Student: The target is a phage tail assembly protein from Pseudomonadota.

Its sequence: MTQKAAQPDQAAIALDTPIQRGEQTITDVMLRKPRSGELRGLTLNDLLHMEAGALIKLIPRISTPMLTETDMNRLDPADLTQMGTAVAGFLLPRAMKAADSLPV

The starting minibinder: EEKEEEKEIKKLEKLVKKEKNKKKKKRAKKFLKRIKKFQEEMREIIKEAEESGASPAIIEELRSIFSQPTKNLVKFFKKLMS

A model of the two together, with the target as the first chain:
């Protein structure tokens, strides 16, 4: 049994305000660590700064169930913050590596 | 700095306590809880970097990166409470 549980690749988000999708109600969302291709068109800086537009574009790419931009635009700010916190956690090791290895 | 962020959080706590609308107060409490959790996680990341021997320049950059999202979240909170 390994005890290397320090690096989360997924974050389970229990929504403070469930998402209504017609007759469906989404109460929990799983976010996974983004792949490099999923960051296309987004900057690490915007995501780490909790820029809402960047989060609204990224989270649909990494969420289960898959959220739409419409879902994201209606998301309670507390839940957006919860998701942005998870994203920051996923991306910060990568940001630290980039800063650590800067040639200039 | 961290001291300014703590002052802002305390102001938000006071706004929540004064709020009479039960629904709005409940939403504000949840939002404030998530802002505090964000700050806690960012502080843990900086602490881990310090303990791992990251240079002072890198630590300062991390502090700078994390100060802006707190300010953005505080502005959003005040807008919701107004």
């Amino acid at each position: 049994m390994t005890q290397k549980a320090a690096q989360p690749d997924q974050a389970a988000i229990a929504l403070d305000t469930p998402i209504q999708r017609g007759e469906q109600t989404i109460t929990d969302v799983m976010l996974r660590k983004p792949r490099s291709g999923e960051l296309r068109g987004l900057t690490l800086n915007d995501l780490l700064h909790m820029e809402a537009g960047a989060l609204i574009k990224l989270i649909p790419r990494i969420s289960t169930p898959m959220l739409t931009e419409t879902d994201m635009n209606r998301l309670d700010p507390a839940d957006l913050t919860q998701m942005g916190t998870a994203v920051a956690g996923f991306l910060l090791p990568r940001a630290m590596k980039a800063a650590d290895s800067l040639p200039v | 700095e961290e001291k300014e962020e703590e002052k802002e959080i305390k102001k938000l706590e006071k706004l929540v306590k004064k709020e009479k609308n039960k629904k709005k107060k409940k939403r504000a409490k949840k939002f404030l809880k998530r802002i505090k959790k964000f700050q806690e996680e960012m502080r843990e990341i900086i602490k881990e970097a310090e303990e791992s021997g990251a240079s002072p320049a890198i630590i300062e950059e991390l502090r700078s990166i994390f100060s802006q999202p707190t300010k953005n979240l505080v502005k959003f909170f005040k807008k919701l409470m107004s």

Tutor: Every structure and outcome here is a computed prediction, and none comes from measurement.

Student: For the first trial, tell me what F66W does to the binder's affinity for the target.

Tutor: It is predicted to lower it. The binder's Phe66, in helix 3, rests against the target's Leu92. With tryptophan there is no reliable bound arrangement, perhaps because the larger ring doesn't fit. The starting sequence remains the best design so far.

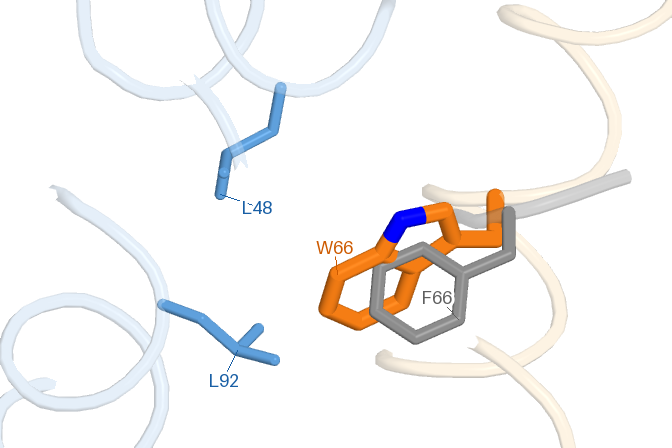
F66W near the target's Leu48 and Leu92, with the old side chain gray, the new one orange and target residues blue. Each close-up shows one of several predicted models, with close polar atoms joined by dashes; the text goes by what most predictions agree on, which may be fewer bonds.

Student: Should the M42N and I65L variant bind worse than the best design so far?

Tutor: Yes, it is expected to. The binder's Met42, in helix 2, and Ile65, in helix 3, cover the target's Leu92 and Leu48, respectively. One mutation makes a hydrophobic contact polar and the other reshapes one. Either could explain why no convincing complex emerges.

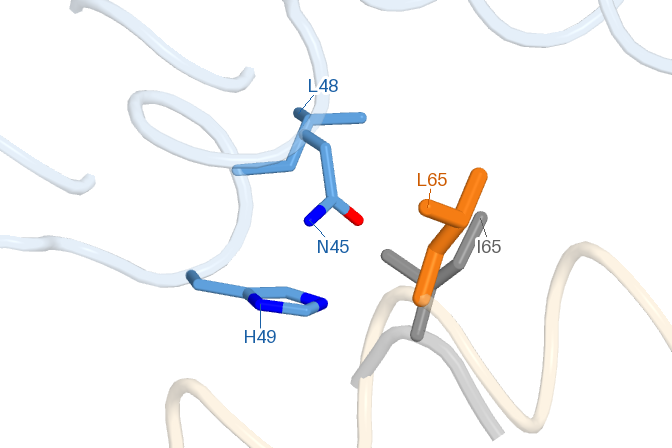
I65L with the target's Asn45, Leu48 and His49.

Student: Classify K30I with L73M as affinity-enhancing, affinity-reducing or neutral.

Tutor: Affinity-reducing, by prediction. The binder's Lys30, in helix 2, hydrogen-bonds to the backbone of the target's Asp16, which an isoleucine side chain cannot do. Leu73, in the binder's helix 3, touches the target's Thr81, and methionine is more flexible. The variant's placement is uncertain, and the two effects can't be separated.

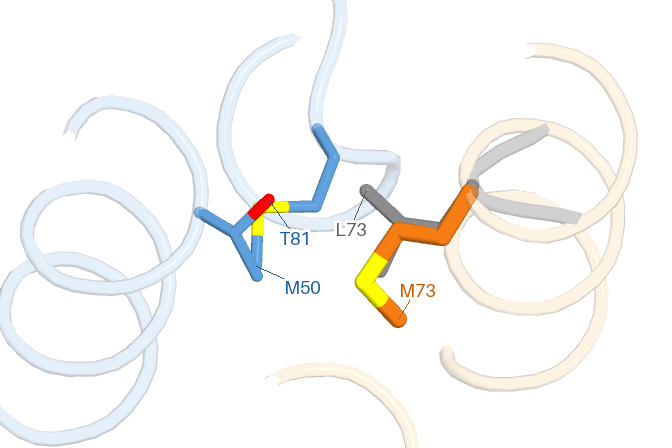
L73M with the target's Met50 and Thr81, the variant laid onto the earlier design's pose.

Student: Would F31Y make a stronger or a weaker candidate?

Tutor: Weaker, the prediction suggests. Phe31, in the binder's helix 2, lies against the target's Pro77 and Ala78. Tyrosine adds only a hydroxyl, yet leaves the binding mode unresolved. That nonpolar patch may offer the hydroxyl no partner.

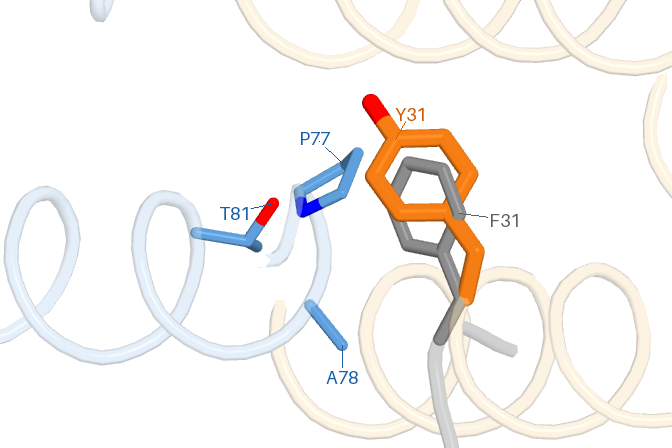
F31Y with the target's Pro77, Ala78 and Thr81.

Student: What do E41P and Q68K together do to affinity?

Tutor: They lower it in the model, and no dependable complex forms. The binder's Glu41 touches the target's Thr85, and its Gln68 touches the target's His49. Proline could disrupt helix 2, while lysine adds a charge to helix 3, but this trial isolates neither.

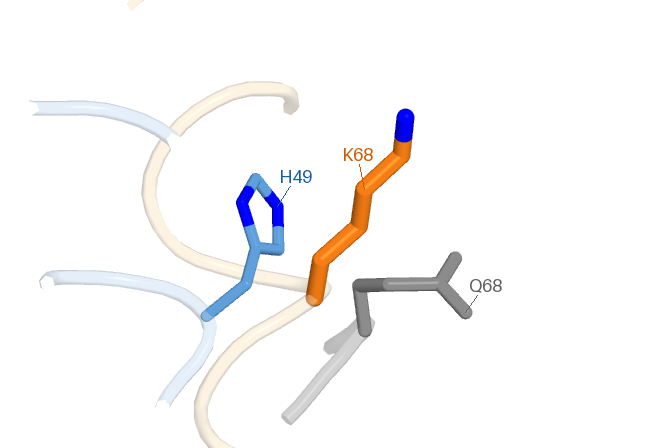
Q68K beside the target's His49.

Student: Should F38L bind worse than the best design so far?

Tutor: Yes, it is predicted to. Phe38, in the binder's helix 2, spans the target's Met50 and Thr85. Leucine is also hydrophobic, but gives no clear docking, so the ring's size and flat shape probably matter.

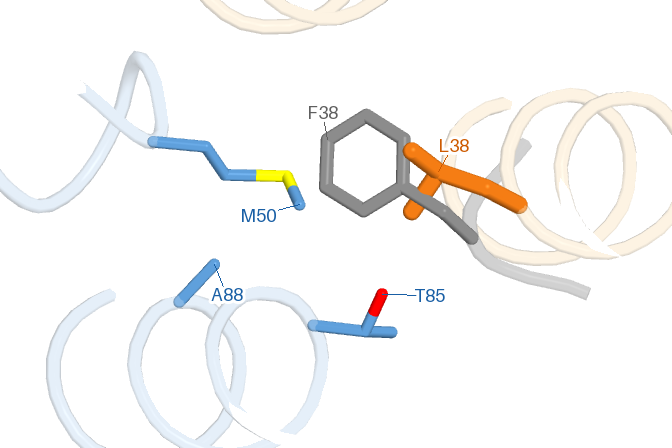
F38L with the target's Met50, Thr85 and Ala88.

Student: How would you classify N72H?

Tutor: As affinity-reducing in the calculation. Asn72, in the binder's helix 3, hydrogen-bonds to the backbone of the target's His49. A bulkier ring may not reproduce that geometry, and the variant has no well-defined placement. The starting design still leads.

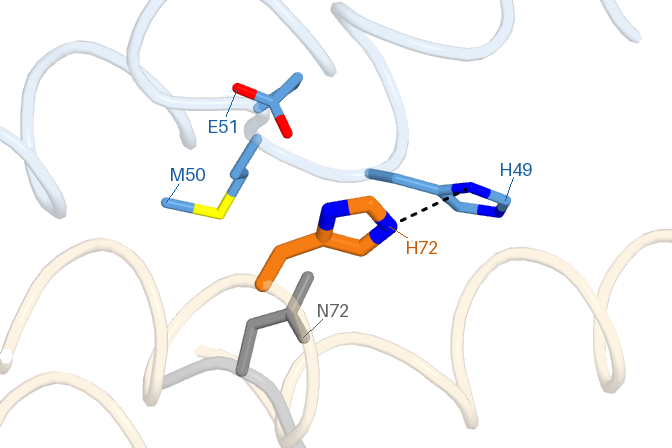
N72H with the target's His49, Met50 and Glu51.

Student: Is F76H a stronger or a weaker candidate?

Tutor: Much stronger, as modelled. Phe76, in the binder's helix 3, has no consistent contact with the target. Histidine there meets the target's Ala52 and Leu80, and the binder's Phe77 now reaches the target's Pro77. The smaller, more polar ring may let this stretch settle closer. F76H is carried forward in the new best design so far.

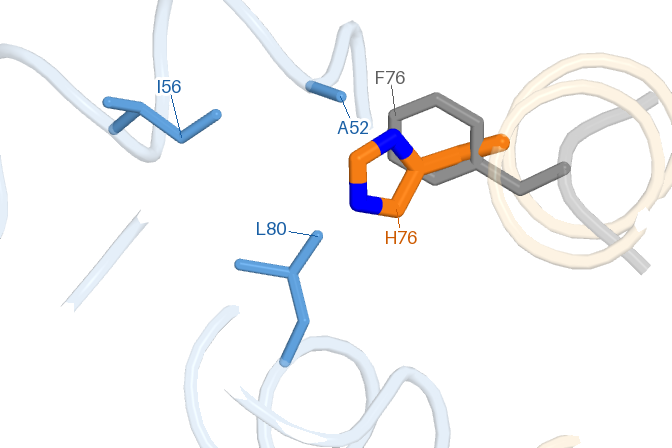
F76H with the target's Ala52, Ile56 and Leu80, the old binder laid onto the new pose.

Student: Tell me what adding I65F and L73S does to affinity.

Tutor: Predicted affinity falls sharply. In the best design so far, the binder's Ile65 touches the target's Leu48 and makes a backbone hydrogen bond to its His49, while the binder's Leu73 contacts the target's Met50 and Thr81. Phenylalanine may crowd the first site and serine may underfill the second. Together they leave no credible complex.

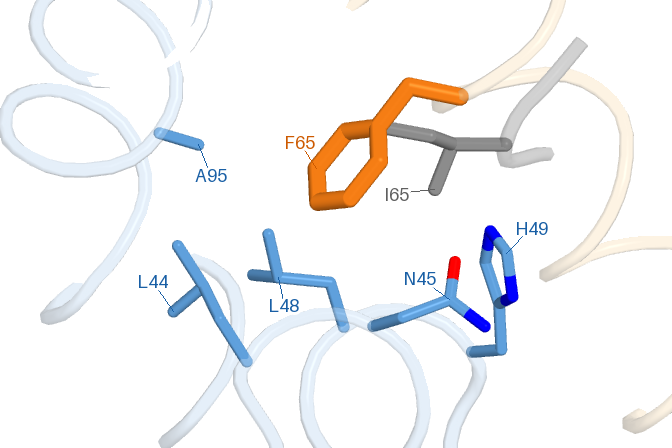
I65F with the target's Leu44, Asn45, Leu48, His49 and Ala95.

Student: Should L73Y alone bind worse than the best design so far?

Tutor: Yes, far worse by prediction, with no trustworthy bound structure. The space by the target's Met50 and Thr81 seems suited to leucine. That would also fit the methionine and serine results, though both came with a second mutation.

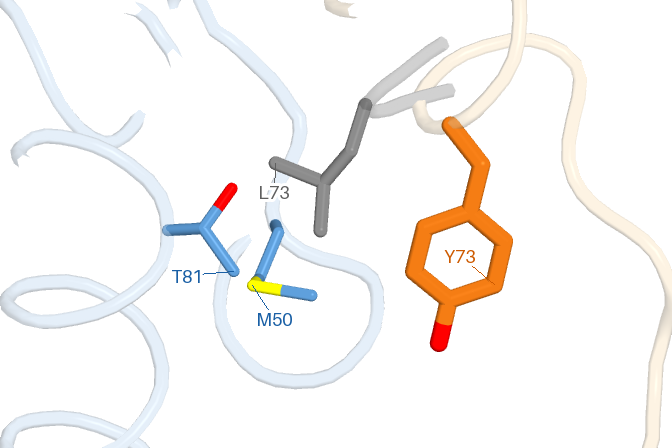
L73Y with the target's Met50 and Thr81.

Student: Classify Q68K on its own.

Tutor: Affinity-reducing, in the model. Lysine touches the target's His49 just as glutamine does. However, the binder's His76 loses the target's Leu80, and its Phe77 loses the target's Pro77. The charge may nudge helix 3, but the local contact doesn't explain the decline.

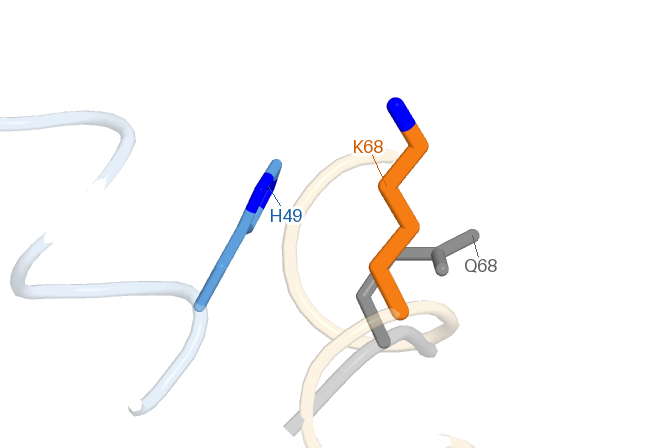
Q68K next to the target's His49.

Student: Would F38T be stronger or weaker?

Tutor: Much weaker, the calculation suggests, and its position on the target is unclear. Small, polar threonine presumably cannot cover the target's Met50 and Thr85 as phenylalanine does. Like leucine, it lacks the broad ring.

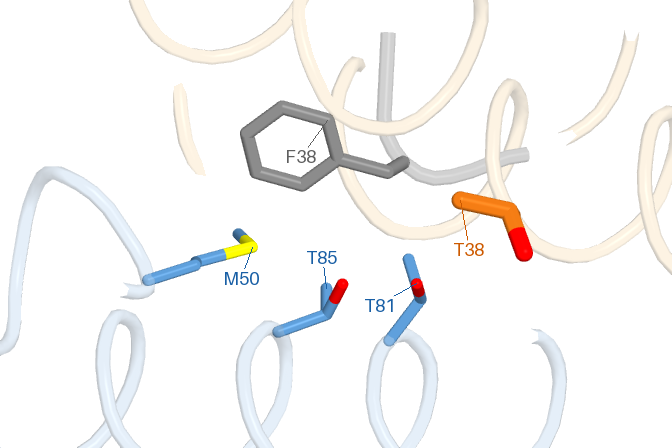
F38T with the target's Met50, Thr81 and Thr85.

Student: What do K30R and I45Y, both in helix 2, do to affinity?

Tutor: They raise predicted affinity. The binder's Arg30 gives up lysine's backbone hydrogen bond to the target's Asp16 but still touches that residue, and adds a hydrogen bond to the target's Thr17 and a salt bridge to its Asp76. Tyr45 extends the binder's reach from the target's Leu92 to Met96 as well. Elsewhere, the binder's Met42 regains the target's Leu92, and its Ile65 loses the backbone hydrogen bond. Either larger side chain could account for the gain, and both join F76H in the best design so far.

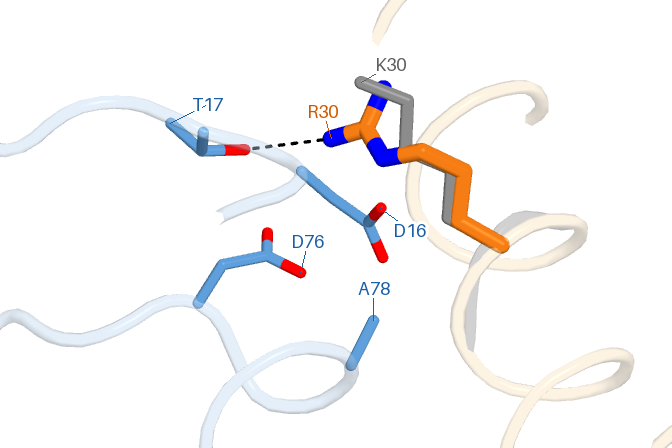
K30R with the target's Asp16, Thr17, Asp76 and Ala78.

Student: Should I65A bind worse than that design?

Tutor: Yes, it is expected to bind far worse. The binder's Ile65 packs against the target's Leu48, whereas alanine only grazes Leu48 and His49. A new hydrogen bond from the binder's Arg34 to the target's Gln82 apparently can't compensate. Given the earlier paired trials with leucine and phenylalanine, shape may matter here as well as bulk.

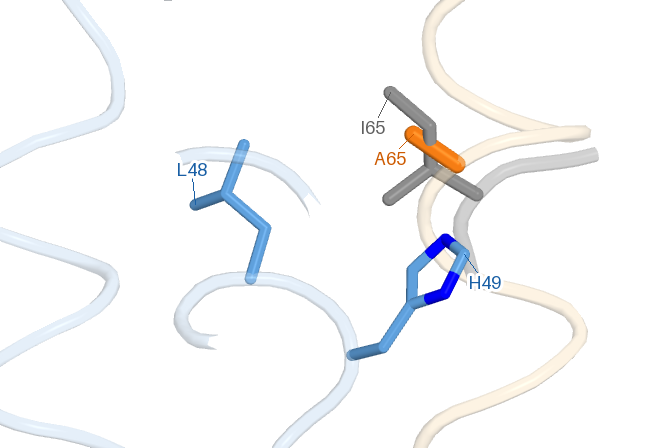
I65A with the target's Leu48 and His49.

Student: Classify R34Q with Q68N.

Tutor: Strongly affinity-reducing, as computed, with no settled binding mode. Arg34, in the binder's helix 2, forms a salt bridge with the target's Asp16 and lies along its Ala78, Thr81 and Gln82. Glutamine removes that charge, while asparagine at 68 shortens the reach toward the target's His49. Either or both may be responsible.

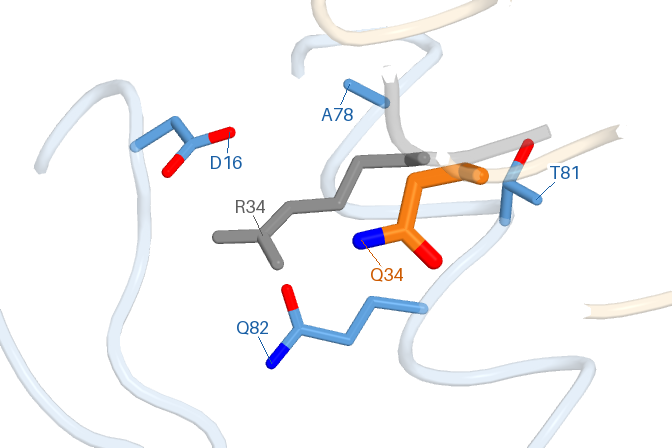
R34Q with the target's Asp16, Ala78, Thr81 and Gln82.

Student: Is P69G a stronger or a weaker candidate?

Tutor: Stronger, the model suggests. Pro69, in the binder's helix 3, sits against the target's His49 and Met50, while glycine only brushes those and Leu48. The binder's Glu41 regains the target's Thr85, but its His76 and Phe77 lose their target contacts. These changes don't explain the improvement, though removing proline might relax the helix. P69G is kept in the best design so far.

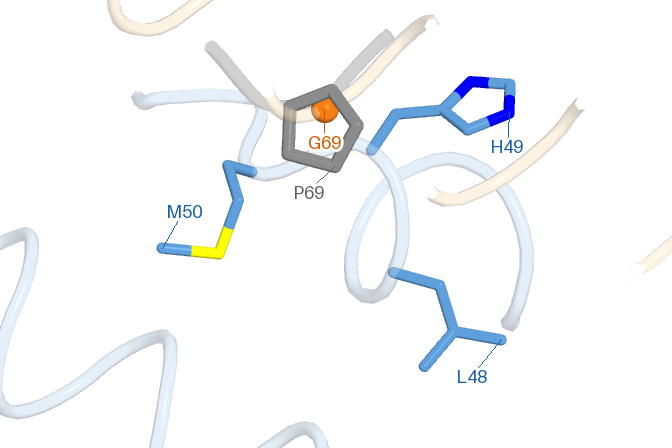
P69G with the target's Leu48, His49 and Met50.

Student: Tell me what F38V with A54R does to affinity.

Tutor: It is predicted to lower it greatly, and the binder shifts. Valine at 38 touches the target's Gly89 in place of Met50 and Thr85. Arginine at 54, a loop position previously without steady contact, forms a salt bridge and a backbone hydrogen bond with the target's Asp100. The binder's Arg27 and Arg30 take over Arg34's salt bridge to the target's Asp16, and the binder's Phe31 leaves the target's Pro77 and Ala78. Earlier trials at 38 make valine the likelier cause, but Arg54 is never tested alone.

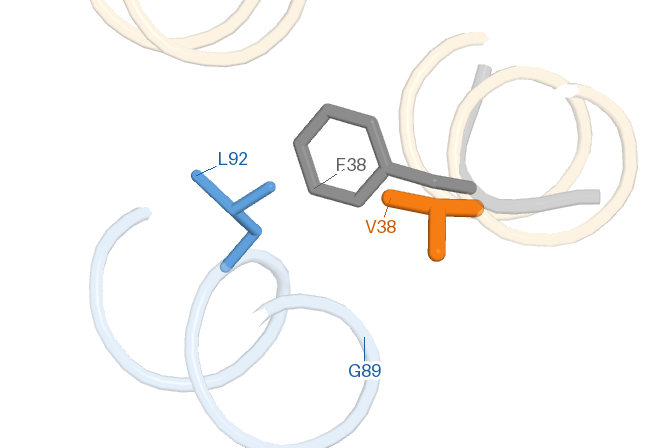
F38V with the target's Gly89 and Leu92, the old binder laid onto the new pose.

Student: Should L80M bind worse than the best design so far?

Tutor: No, predicted binding is about the same. The binder's Leu80, in helix 3, has no regular target contact, and methionine only skims the target's Pro77. The binder's Glu61 also picks up the target's Leu102. Position 80 seems peripheral, and the mutation is not kept.

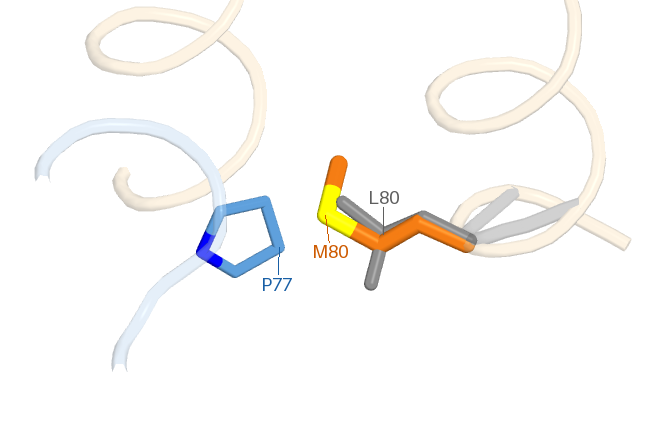
L80M near the target's Pro77.

Student: Which design is best overall?

Tutor: The one carrying K30R, I45Y, P69G and F76H. It is predicted to bind far better than the start, with a confidently modelled interface.

Its sequence: EEKEEEKEIKKLEKLVKKEKNKKKKKRAKRFLKRIKKFQEEMREYIKEAEESGASPAIIEELRSIFSQGTKNLVKHFKKLMS

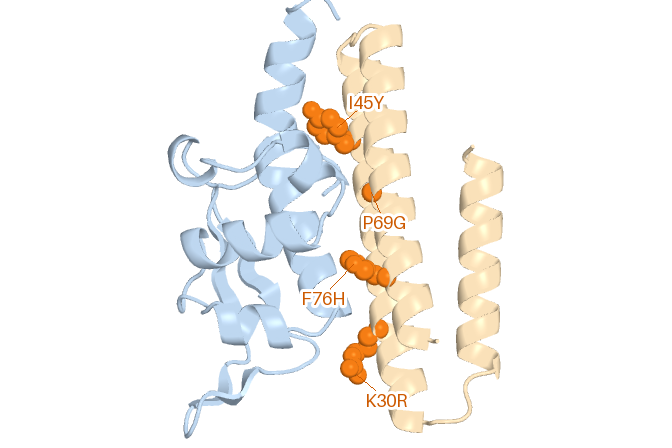
The final complex, with the target pale blue, the binder pale orange and side chains that differ from the start as orange spheres.

Student: What does this target want from a binder?

Tutor: The predictions favor well-fitted hydrophobic side chains on helices 2 and 3. Single mutations support Phe31 against the target's Pro77 and Ala78, Phe38 and Leu73 around its Met50, Ile65 against its Leu48, and Phe66 against its Leu92. The binder's Met42 and Tyr45 also cover that leucine, though they are only tested in pairs.

Positive charge appears to suit the target's acidic patch, with the binder's Arg27 pairing with Asp76, Arg34 pairing with Asp16, and Arg30 hydrogen-bonding to nearby Thr17. Beside the target's His49, neutral amides are favored at binder positions 68 and 72. Gly69 and His76 each improve predicted binding, although neither packs firmly against the target in the final model.

The predictions argue against shrinking binder positions 38 or 65, putting larger rings at 31, 66 or 73, and placing lysine at 68 or histidine at 72.